The binder covers a mixed surface on an aspartyl protease from Muribaculaceae: a hydrophobic patch, a helix rich in glutamate and asparagine, a lysine-proline-histidine loop, and a stretch near the amino terminus.

Target sequence: MSISIANSIQCVGLPIIVTSTKPHLNFLVDTGASHNVIFSFVYEGLLDFFTKLGTEGTTFGIEGNMIKTQEVKAVITFGEKPSETVFSVIEADEAVNHLEESNGFQLHGILGVDFLTKNKWIIDFDKLKITLPSE

The starting design, a helical minibinder of 93 residues: MEKSLRRRFKRIASIIEKSKNFEGYRKLKDKKLREDFLEFAEELEKAEKKGKLTEEERKFYKIFNKLKPKANSPQSLFRAVTFAFIIFIDENQ

In silico complex, binder last:
């Protein structure tokens, strides 16, 4: 199975995908991020969708400084495969604000290398698609 | 006021629904449209204060109210309105 990223690259310049089931959330696929992020406005708006984890996570901000974060989990689905996924809750910053203003698009989170490797995603920049393993 | 609010509510919901999966995102780049969203937020607050929200608008307001504490700028308020509509539309489909 595959998910096209052609439209997101054309419109936003980045590989962005949307969850296949409700809630419909826009995720940046980011090979430069180790861990997954959900923005605080998303977590606060969907408290019942997420489960708080008992310990704080640590992640790096855009400028490389350490940020203490609440860790949460949710089941997100791409294609037909649900995946229980851990996210660090962080606040959207000015770079995210600029992305939203420039493109009319709202980003909800980031999928990092942990997610990509666990789920064995193949990012094909030639055919502009993400290939998921057979369910 | 209630008429204006109800029309704005339905119009914005339609725009957000058409923006799913990058379809229609270009409309959300429009500065006047963004201003309309901010005006909607003001009218929503006024109507809530007067107890004049419809049931549908009250459901939306509950979602929006969760996002308000961090909506301290025009951009973060626009984000809150937009995301509240995304949630509202998902819950009513």
């Amino acid at each position: 199975m595959s998910i096209s990223i052609a439209n997101s690259i054309q419109c936003v310049g980045l590989p962005i995908i949307v969850t296949s089931t409700k809630p419909h959330l826009n995720f940046l696929v980011d090979t430069g991020a180790s861990h997954n992020v959900i923005f605080s406005f998303v977590y606060e708006g969907l408290l019942d969708f997420f489960t708080k984890l008992g310990t704080e996570g640590t992640t790096f901000g855009i400028e490389g400084n350490m940020i203490k974060t609440q860790e949460v989990k949710a089941v997100i689905t791409f294609g037909e495969k649900p995946s229980e996924t851990v996210f660090s809750v962080i606040e959207a910053d000015e770079a995210v604000n600029h992305l939203e203003e420039s493109n009319g698009f709202q980003l909800h989170g980031i999928l990092g290398v942990d997610f990509l490797t666990k789920n064995k995603w193949i990012i094909d920049f030639d055919k502009l698609k993400i290939t998921l393993p057979s369910e | 006021m209630e008429k204006s609010l109800r029309r704005r509510f339905k119009r914005i919901a339609s725009i957000i629904e058409k923006s799913k999966n990058f379809e229609g995102y270009r409309k959300l780049k429009d500065k006047k449209l963004r201003e309309d969203f901010l005006e909607f937020a003001e009218e929503l607050e006024k109507a809530e204060k007067k107890g004049k929200l419809t049931e549908e608008e009250r459901k939306f307001y509950k979602i929006f109210n969760k996002l308000k504490p961090k909506a301290n700028s025009p951009q973060s308020l626009f984000r809150a309105v937009t995301f509240a509509f995304i949630i509202f539309i998902d819950e009513n489909q």

Every structure and every effect on binding described here comes from computation, not experiment. Each round edits the parent sequence, meaning the best binder so far.

## Round 1: p.Arg79Tyr

Problem: Give a verdict on p.Arg79Tyr, in binder helix 5: tighter, looser, or the same binding?

Solution: Much looser, by prediction. Arginine lies against target Phe41, hydrogen-bonds to Asn97 and forms a salt bridge with Glu100. Tyrosine hydrogen-bonds to the latter two but gives up Phe41 and the charge pairing, which may explain the drop. Arginine stays.

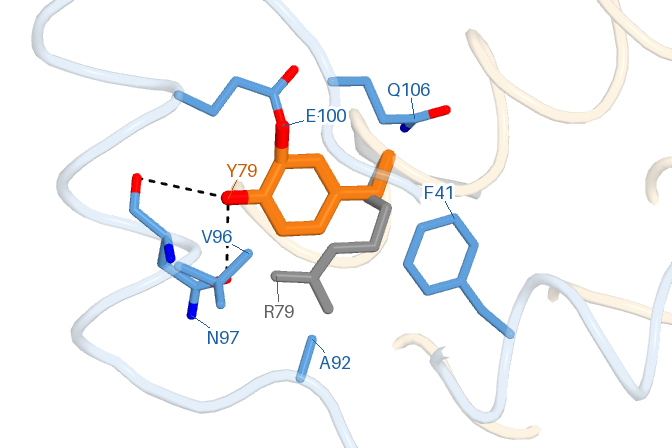
The p.Arg79Tyr edit, old side chain gray and new orange, with target residues including Phe41, Asn97 and Glu100 in blue. The close-ups each come from a single predicted structure, whose polar contacts are dashed; only those that persist from model to model count as bonds in the text.

## Round 2: p.Arg79Leu

Problem: Tell me whether the p.Arg79Leu variant gains or loses affinity.

Solution: It loses predicted affinity. Leucine rests against target Glu100 and Gln106 but no longer meets Phe41. Its nonpolar side chain can supply neither the hydrogen bond to target Asn97 nor the salt bridge. The edit is dropped.

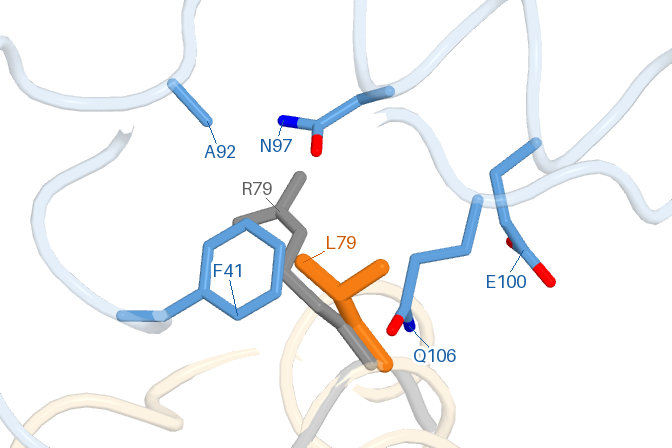
The p.Arg79Leu edit beside target Phe41, Asn97, Glu100 and Gln106.

## Round 3: p.Arg79Lys

Problem: If the parent sequence acquires p.Arg79Lys, which way does binding move?

Solution: Probably nowhere; the prediction stays flat. Lysine preserves arginine's contacts with target Phe41, Asn97, Glu100 and Gln106, suggesting that a long, flexible, positive side chain suits this site. The parent sequence keeps arginine.

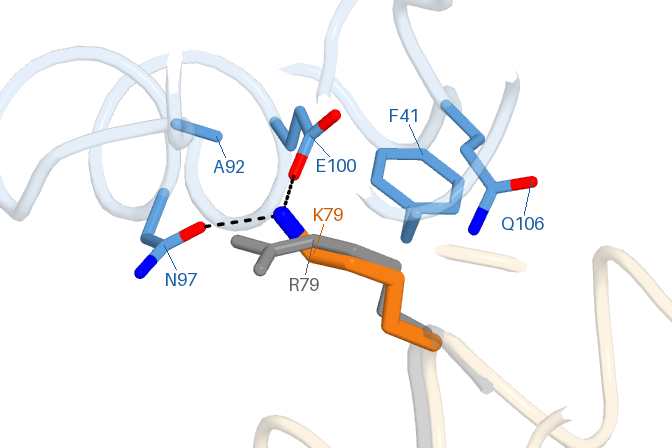
The p.Arg79Lys edit beside target Phe41, Asn97, Glu100 and Gln106.

## Round 4: p.Asp90Asn

Problem: Gain, loss or no change from p.Asp90Asn, late in helix 5?

Solution: A large predicted loss. Aspartate hydrogen-bonds to the side chain and backbone of target His24, while its own backbone bonds to target Lys22. Asparagine, similar in size but neutral, loses these bonds and lies against target Pro23. The carboxylate appears to secure this loop, and it stays.

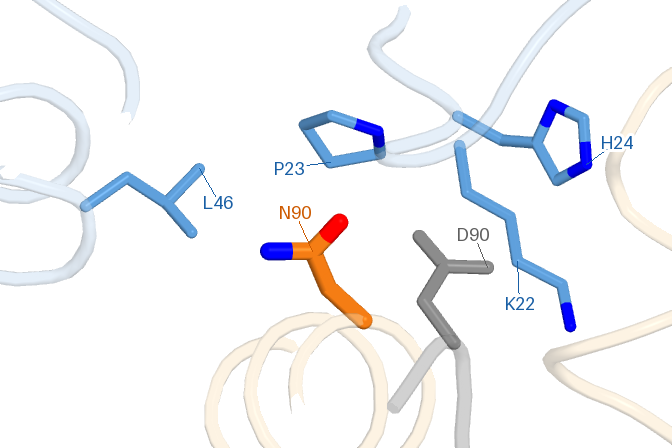
The p.Asp90Asn edit with target Lys22, Pro23 and His24.

## Round 5: p.Glu91Tyr

Problem: What's p.Glu91Tyr, one step along helix 5, likely to do to binding?

Solution: Enhance it, the model predicts. The binder's glutamate has no steady target contact, whereas tyrosine settles against target Lys22 and Pro23. An aromatic ring plausibly suits the proline ring and lysine's hydrocarbon stem. Although binder Gln93 loses its backbone bond to target Lys22, the edit joins the parent sequence.

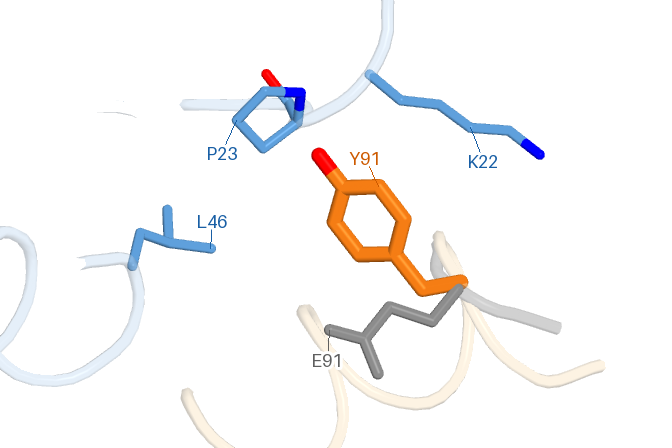
The p.Glu91Tyr edit with target Lys22, Pro23 and Leu46.

## Round 6: p.Asp90Glu

Problem: Your verdict on p.Asp90Glu: tighter, looser, or the same?

Solution: Looser, as computed. Glutamate keeps the charge and hydrogen bonds but no longer nestles against target His24, and binder Tyr91 loses contact with target Lys22. The extra methylene may spoil the fit, so aspartate remains.

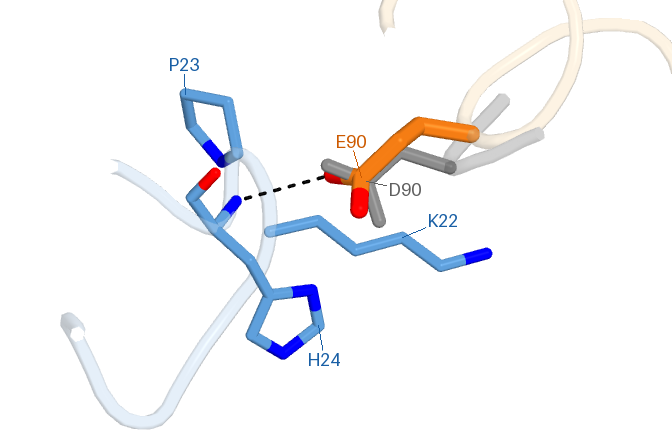
The p.Asp90Glu edit with target Lys22, Pro23 and His24.

## Round 7: p.Leu28Arg

Problem: Does p.Leu28Arg, in helix 2, gain or lose affinity for the target?

Solution: Neither; predicted affinity is about the same. Leucine's contact with target Gly104 gives way to a backbone hydrogen bond to Ser102. The binder shifts, and its Tyr25 trades target Asn26, Gly104 and Phe105 for Cys11 and Asn103. These exchanges may cancel out. Leucine stays.

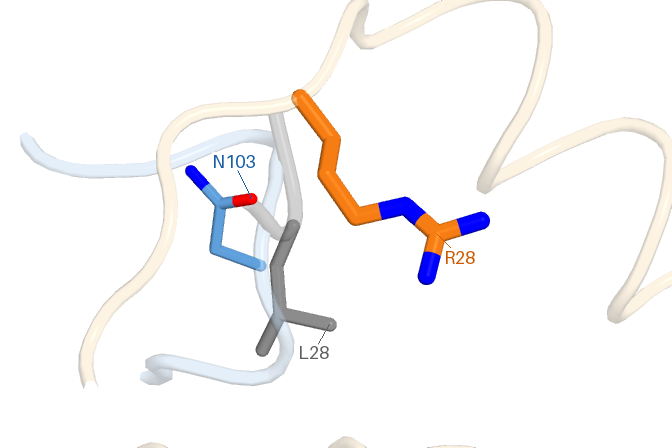
The p.Leu28Arg edit near target Asn103, with the old binder laid onto the new pose.

## Round 8: p.Phe22Tyr

Problem: Suppose the parent sequence acquires p.Phe22Tyr, in the loop before helix 2. Where does binding go?

Solution: Most likely nowhere, according to the model. Phenylalanine covers a broad target patch including Ile16, Val18 and Phe105, while tyrosine only grazes Cys11. Binder Tyr25 also loses its hydrogen bond to target Asn26. The contacts do not explain the flat result, and the edit is not kept.

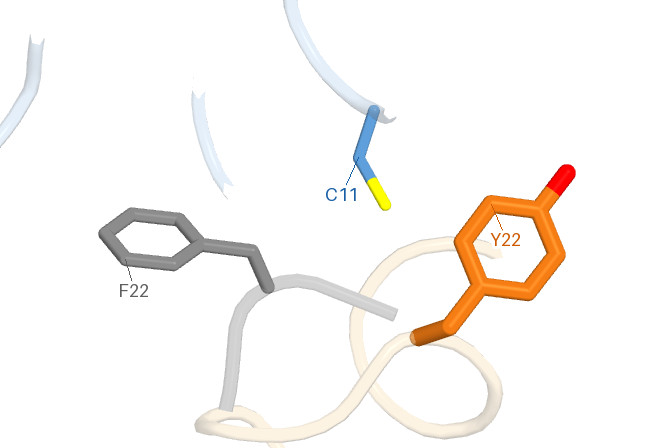
The p.Phe22Tyr edit near target Cys11, with the old binder laid onto the new pose.

## Round 9: p.Arg79Ala

Problem: Gain, loss or no change from p.Arg79Ala?

Solution: A predicted loss. Alanine retains the backbone hydrogen bond to target Gln106 but cannot reach Phe41 or Asn97. That bond survives every substitution tried here, so the differences probably come from the side chain. Arginine remains.

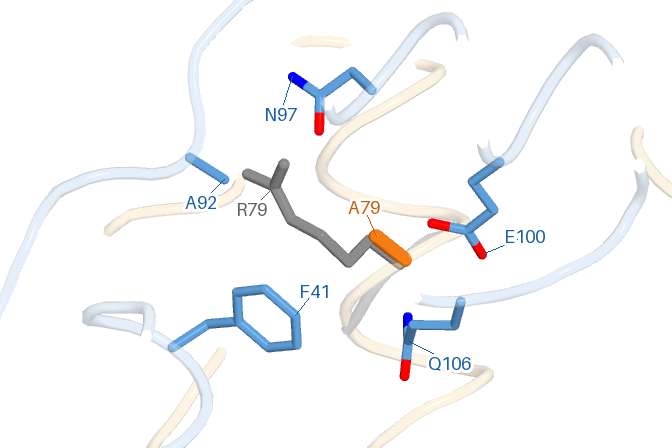
The p.Arg79Ala edit with target Phe41, Asn97, Glu100 and Gln106.

## Round 10: p.Ile63Val

Problem: What's p.Ile63Val, in helix 4, likely to do to binding?

Solution: It is predicted to enhance it. Isoleucine has no steady target contact, and valine just brushes target Gly45. Binder Leu67 gains contact with target Glu44, while binder Thr82 and Ile87 lose target Gln106 and Gly45, respectively. The smaller side chain may let the helix settle differently, though the contacts give no clear reason. Valine is carried forward.

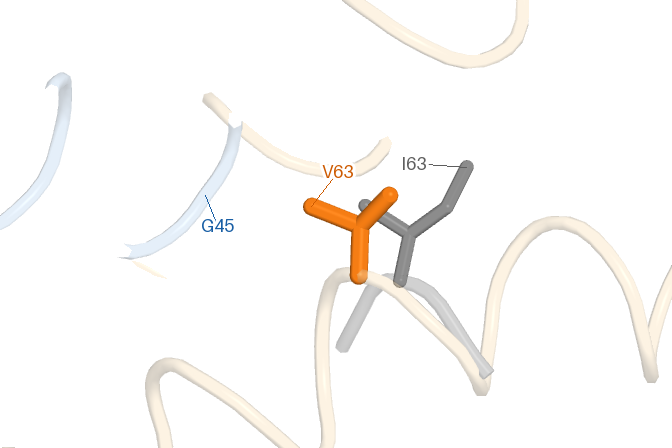
The p.Ile63Val edit near target Gly45.

## Round 11: p.Glu2Pro and p.Ile87Val

Problem: Give a verdict on p.Glu2Pro, at the amino-terminal end, with p.Ile87Val, in helix 5: tighter, looser, or the same?

Solution: Tighter, in the model. Position 2 makes no steady target contact either way, and valine meets target Leu46 as isoleucine does. Binder Val63 and Phe83 now sit against target Gly45, hinting at a closer fit. Neither edit can be credited alone, and both enter the parent sequence.

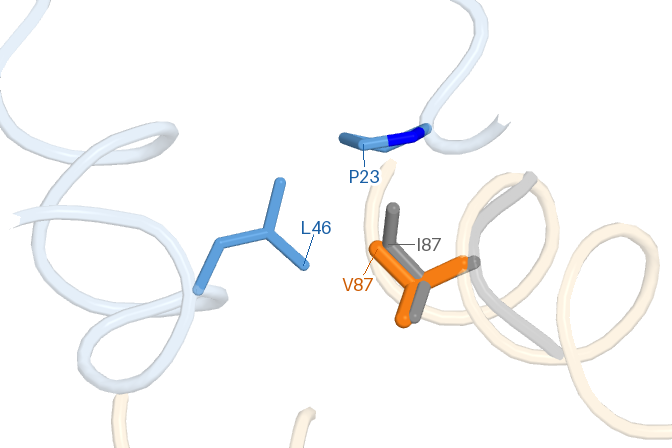
The p.Ile87Val edit with target Pro23 and Leu46.

## Round 12: p.Leu67Gly and p.Val87Ile

Problem: Tell me whether p.Leu67Gly, in helix 4, together with p.Val87Ile gains or loses affinity.

Solution: The pair loses predicted affinity. Leucine leans on target Phe41 and Glu44, but glycine scarcely reaches Phe41. Binder Lys70 loses its salt bridges to target Glu44 and Glu91, while position 87 still meets target Leu46. Glycine removes packing and may loosen the helix, but the two effects cannot be separated. Both edits are dropped.

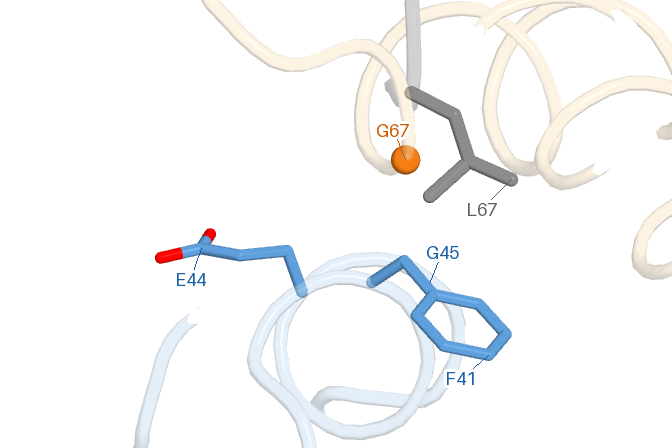
The p.Leu67Gly edit with target Phe41, Glu44 and Gly45.

## Round 13: p.Met1Ser and p.Arg26Gln

Problem: If the parent sequence takes on p.Met1Ser and p.Arg26Gln, which way does binding move?

Solution: It is expected to stay flat. The first residue has no steady target contact in either form. In helix 2, arginine rests on target Cys11, whereas glutamine only skims Cys11 and Asn103, apparently at little cost. Neither edit is kept.

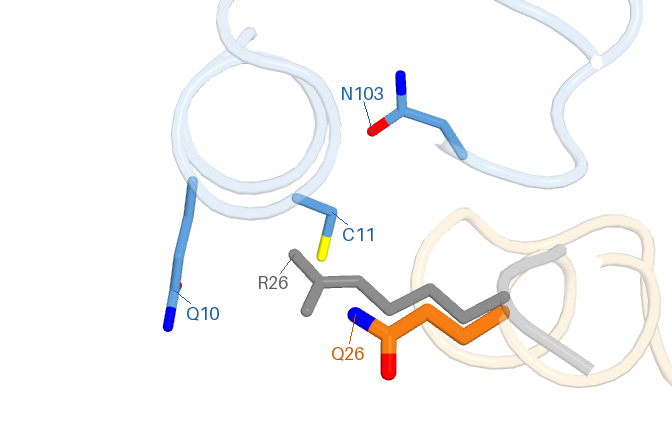
The p.Arg26Gln edit with target Gln10, Cys11 and Asn103.

## Round 14: p.Lys29Arg

Problem: Gain, loss or no change from p.Lys29Arg, in helix 2?

Solution: Essentially no predicted change. Both long, positive side chains lie against target Ser102 and Asn103, and arginine finds no additional partner. Lysine stays.

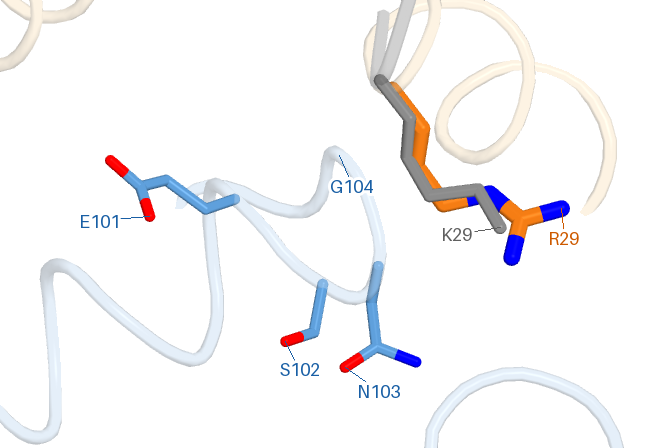
The p.Lys29Arg edit beside target Ser102 and Asn103.

## Round 15: p.Lys29Arg and p.Phe85Met

Problem: What are p.Lys29Arg and p.Phe85Met together likely to do to binding?

Solution: Likely nothing, by prediction. Arginine again keeps lysine's contacts with target Ser102 and Asn103. Position 85, although in helix 5, has no steady target contact as either residue. The parent sequence stands.

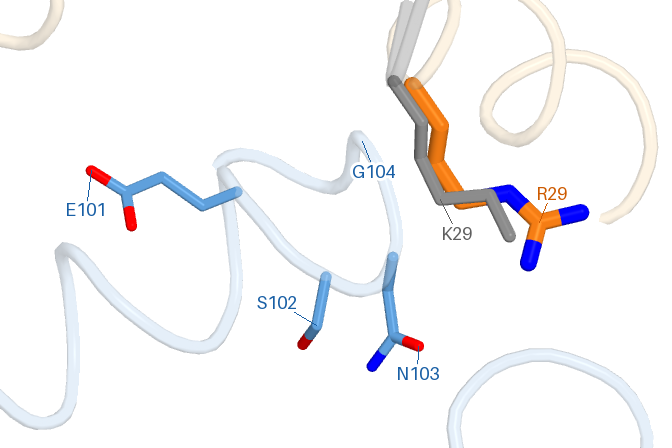
The p.Lys29Arg edit of this pair, with target Glu101 through Gly104.

## Round 16: p.Leu67Ile and p.Ile86Lys

Problem: Your verdict on p.Leu67Ile with p.Ile86Lys: tighter, looser, or the same?

Solution: About the same, as modelled. Binder Ile67 keeps target Phe41 and Glu44 and adds Gly45. In helix 5, Lys86 turns glancing contacts into packing against target His24 and His108, with a hydrogen bond to the His24 backbone. Losses elsewhere, including binder Phe83's contact with target Gly45, may offset these gains. Neither edit is adopted.

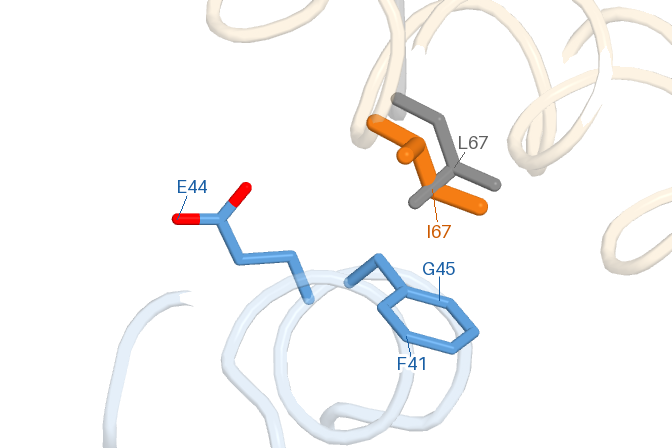
The p.Leu67Ile edit with target Phe41, Glu44 and Gly45.

## Round 17: p.Glu42Lys

Problem: Does p.Glu42Lys, in helix 3, gain or lose affinity?

Solution: Neither; computed affinity hardly changes. This position makes no steady target contact before or after, which probably explains why reversing its charge matters so little. Glutamate remains.

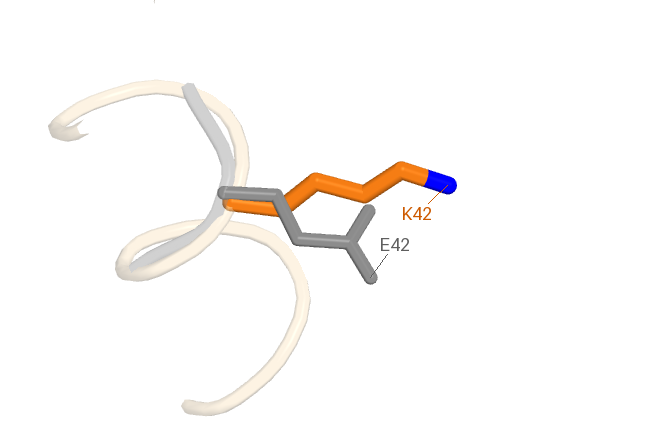
The p.Glu42Lys edit, with no target residue close enough to be drawn.

## Round 18: p.Lys29Arg and p.Lys68Met

Problem: Imagine the parent sequence with p.Lys29Arg and p.Lys68Met. Which way does binding move?

Solution: Probably nowhere, the model suggests. Position 29 still meets target Ser102 and Asn103. In helix 4, neither lysine nor methionine at position 68 steadily engages the target. Both edits are set aside.

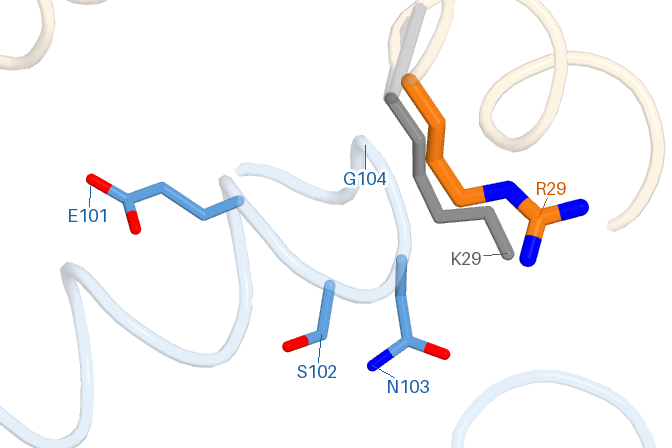
The p.Lys29Arg edit of this pair, near target Ser102 and Asn103.

## Round 19: p.Arg26Gln and p.Lys29Arg

Problem: Gain, loss or no change from p.Arg26Gln with p.Lys29Arg?

Solution: No appreciable change is predicted. Binder Gln26 exchanges arginine's packing against target Cys11 for light touches on Cys11 and Asn103, while binder Arg29 keeps target Ser102 and Asn103. This part of helix 2 seems tolerant, and the parent sequence is retained.

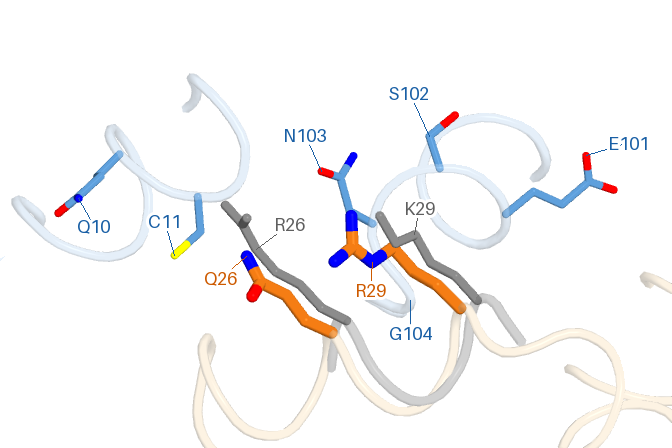
The p.Arg26Gln and p.Lys29Arg edits with target Cys11, Ser102 and Asn103.

## What the target asks of a binder

The best design comes from round 11 and carries p.Glu2Pro, p.Ile63Val, p.Ile87Val and p.Glu91Tyr. Its predicted binding is far better than the starting design's, and its interface is modelled with confidence.

Final sequence: MPKSLRRRFKRIASIIEKSKNFEGYRKLKDKKLREDFLEFAEELEKAEKKGKLTEEERKFYKVFNKLKPKANSPQSLFRAVTFAFIVFIDYNQ

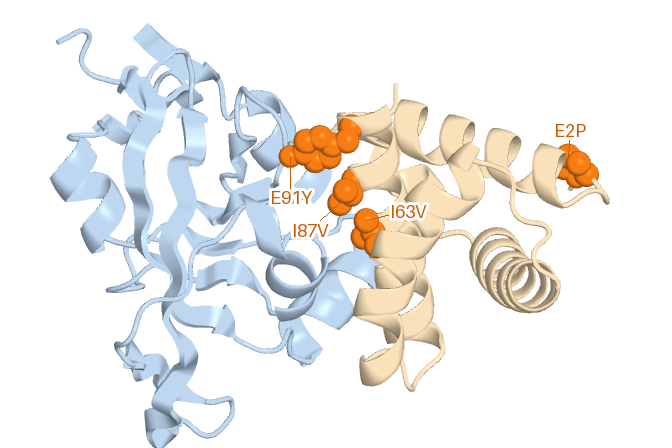
The whole final complex, target pale blue and binder pale orange, with side chains that differ from the start as orange spheres.

The predictions favor an interface built around binder helix 5. Position 79 does best with arginine or lysine, long and positive, reaching target Phe41 and Asn97 near Glu100. Position 90 prefers the short carboxylate of aspartate against target His24, and position 91 benefits from tyrosine over target Lys22 and Pro23. Binder Phe83 covers the hydrophobic patch of target Leu25, Phe41, Val42 and Leu46, though no edit tests it.

Around that patch, the predictions favor aliphatic side chains: valine at binder position 63 and, judging only from paired edits, valine at 87 and leucine or isoleucine at 67. The edits tried in and just before helix 2 bring no predicted gain, even when they rearrange contacts.

The predictions advise against tyrosine, leucine or alanine at binder position 79, and against neutralizing or lengthening binder Asp90. Glycine at 67 also looks unfavorable, though it is tested only alongside another edit.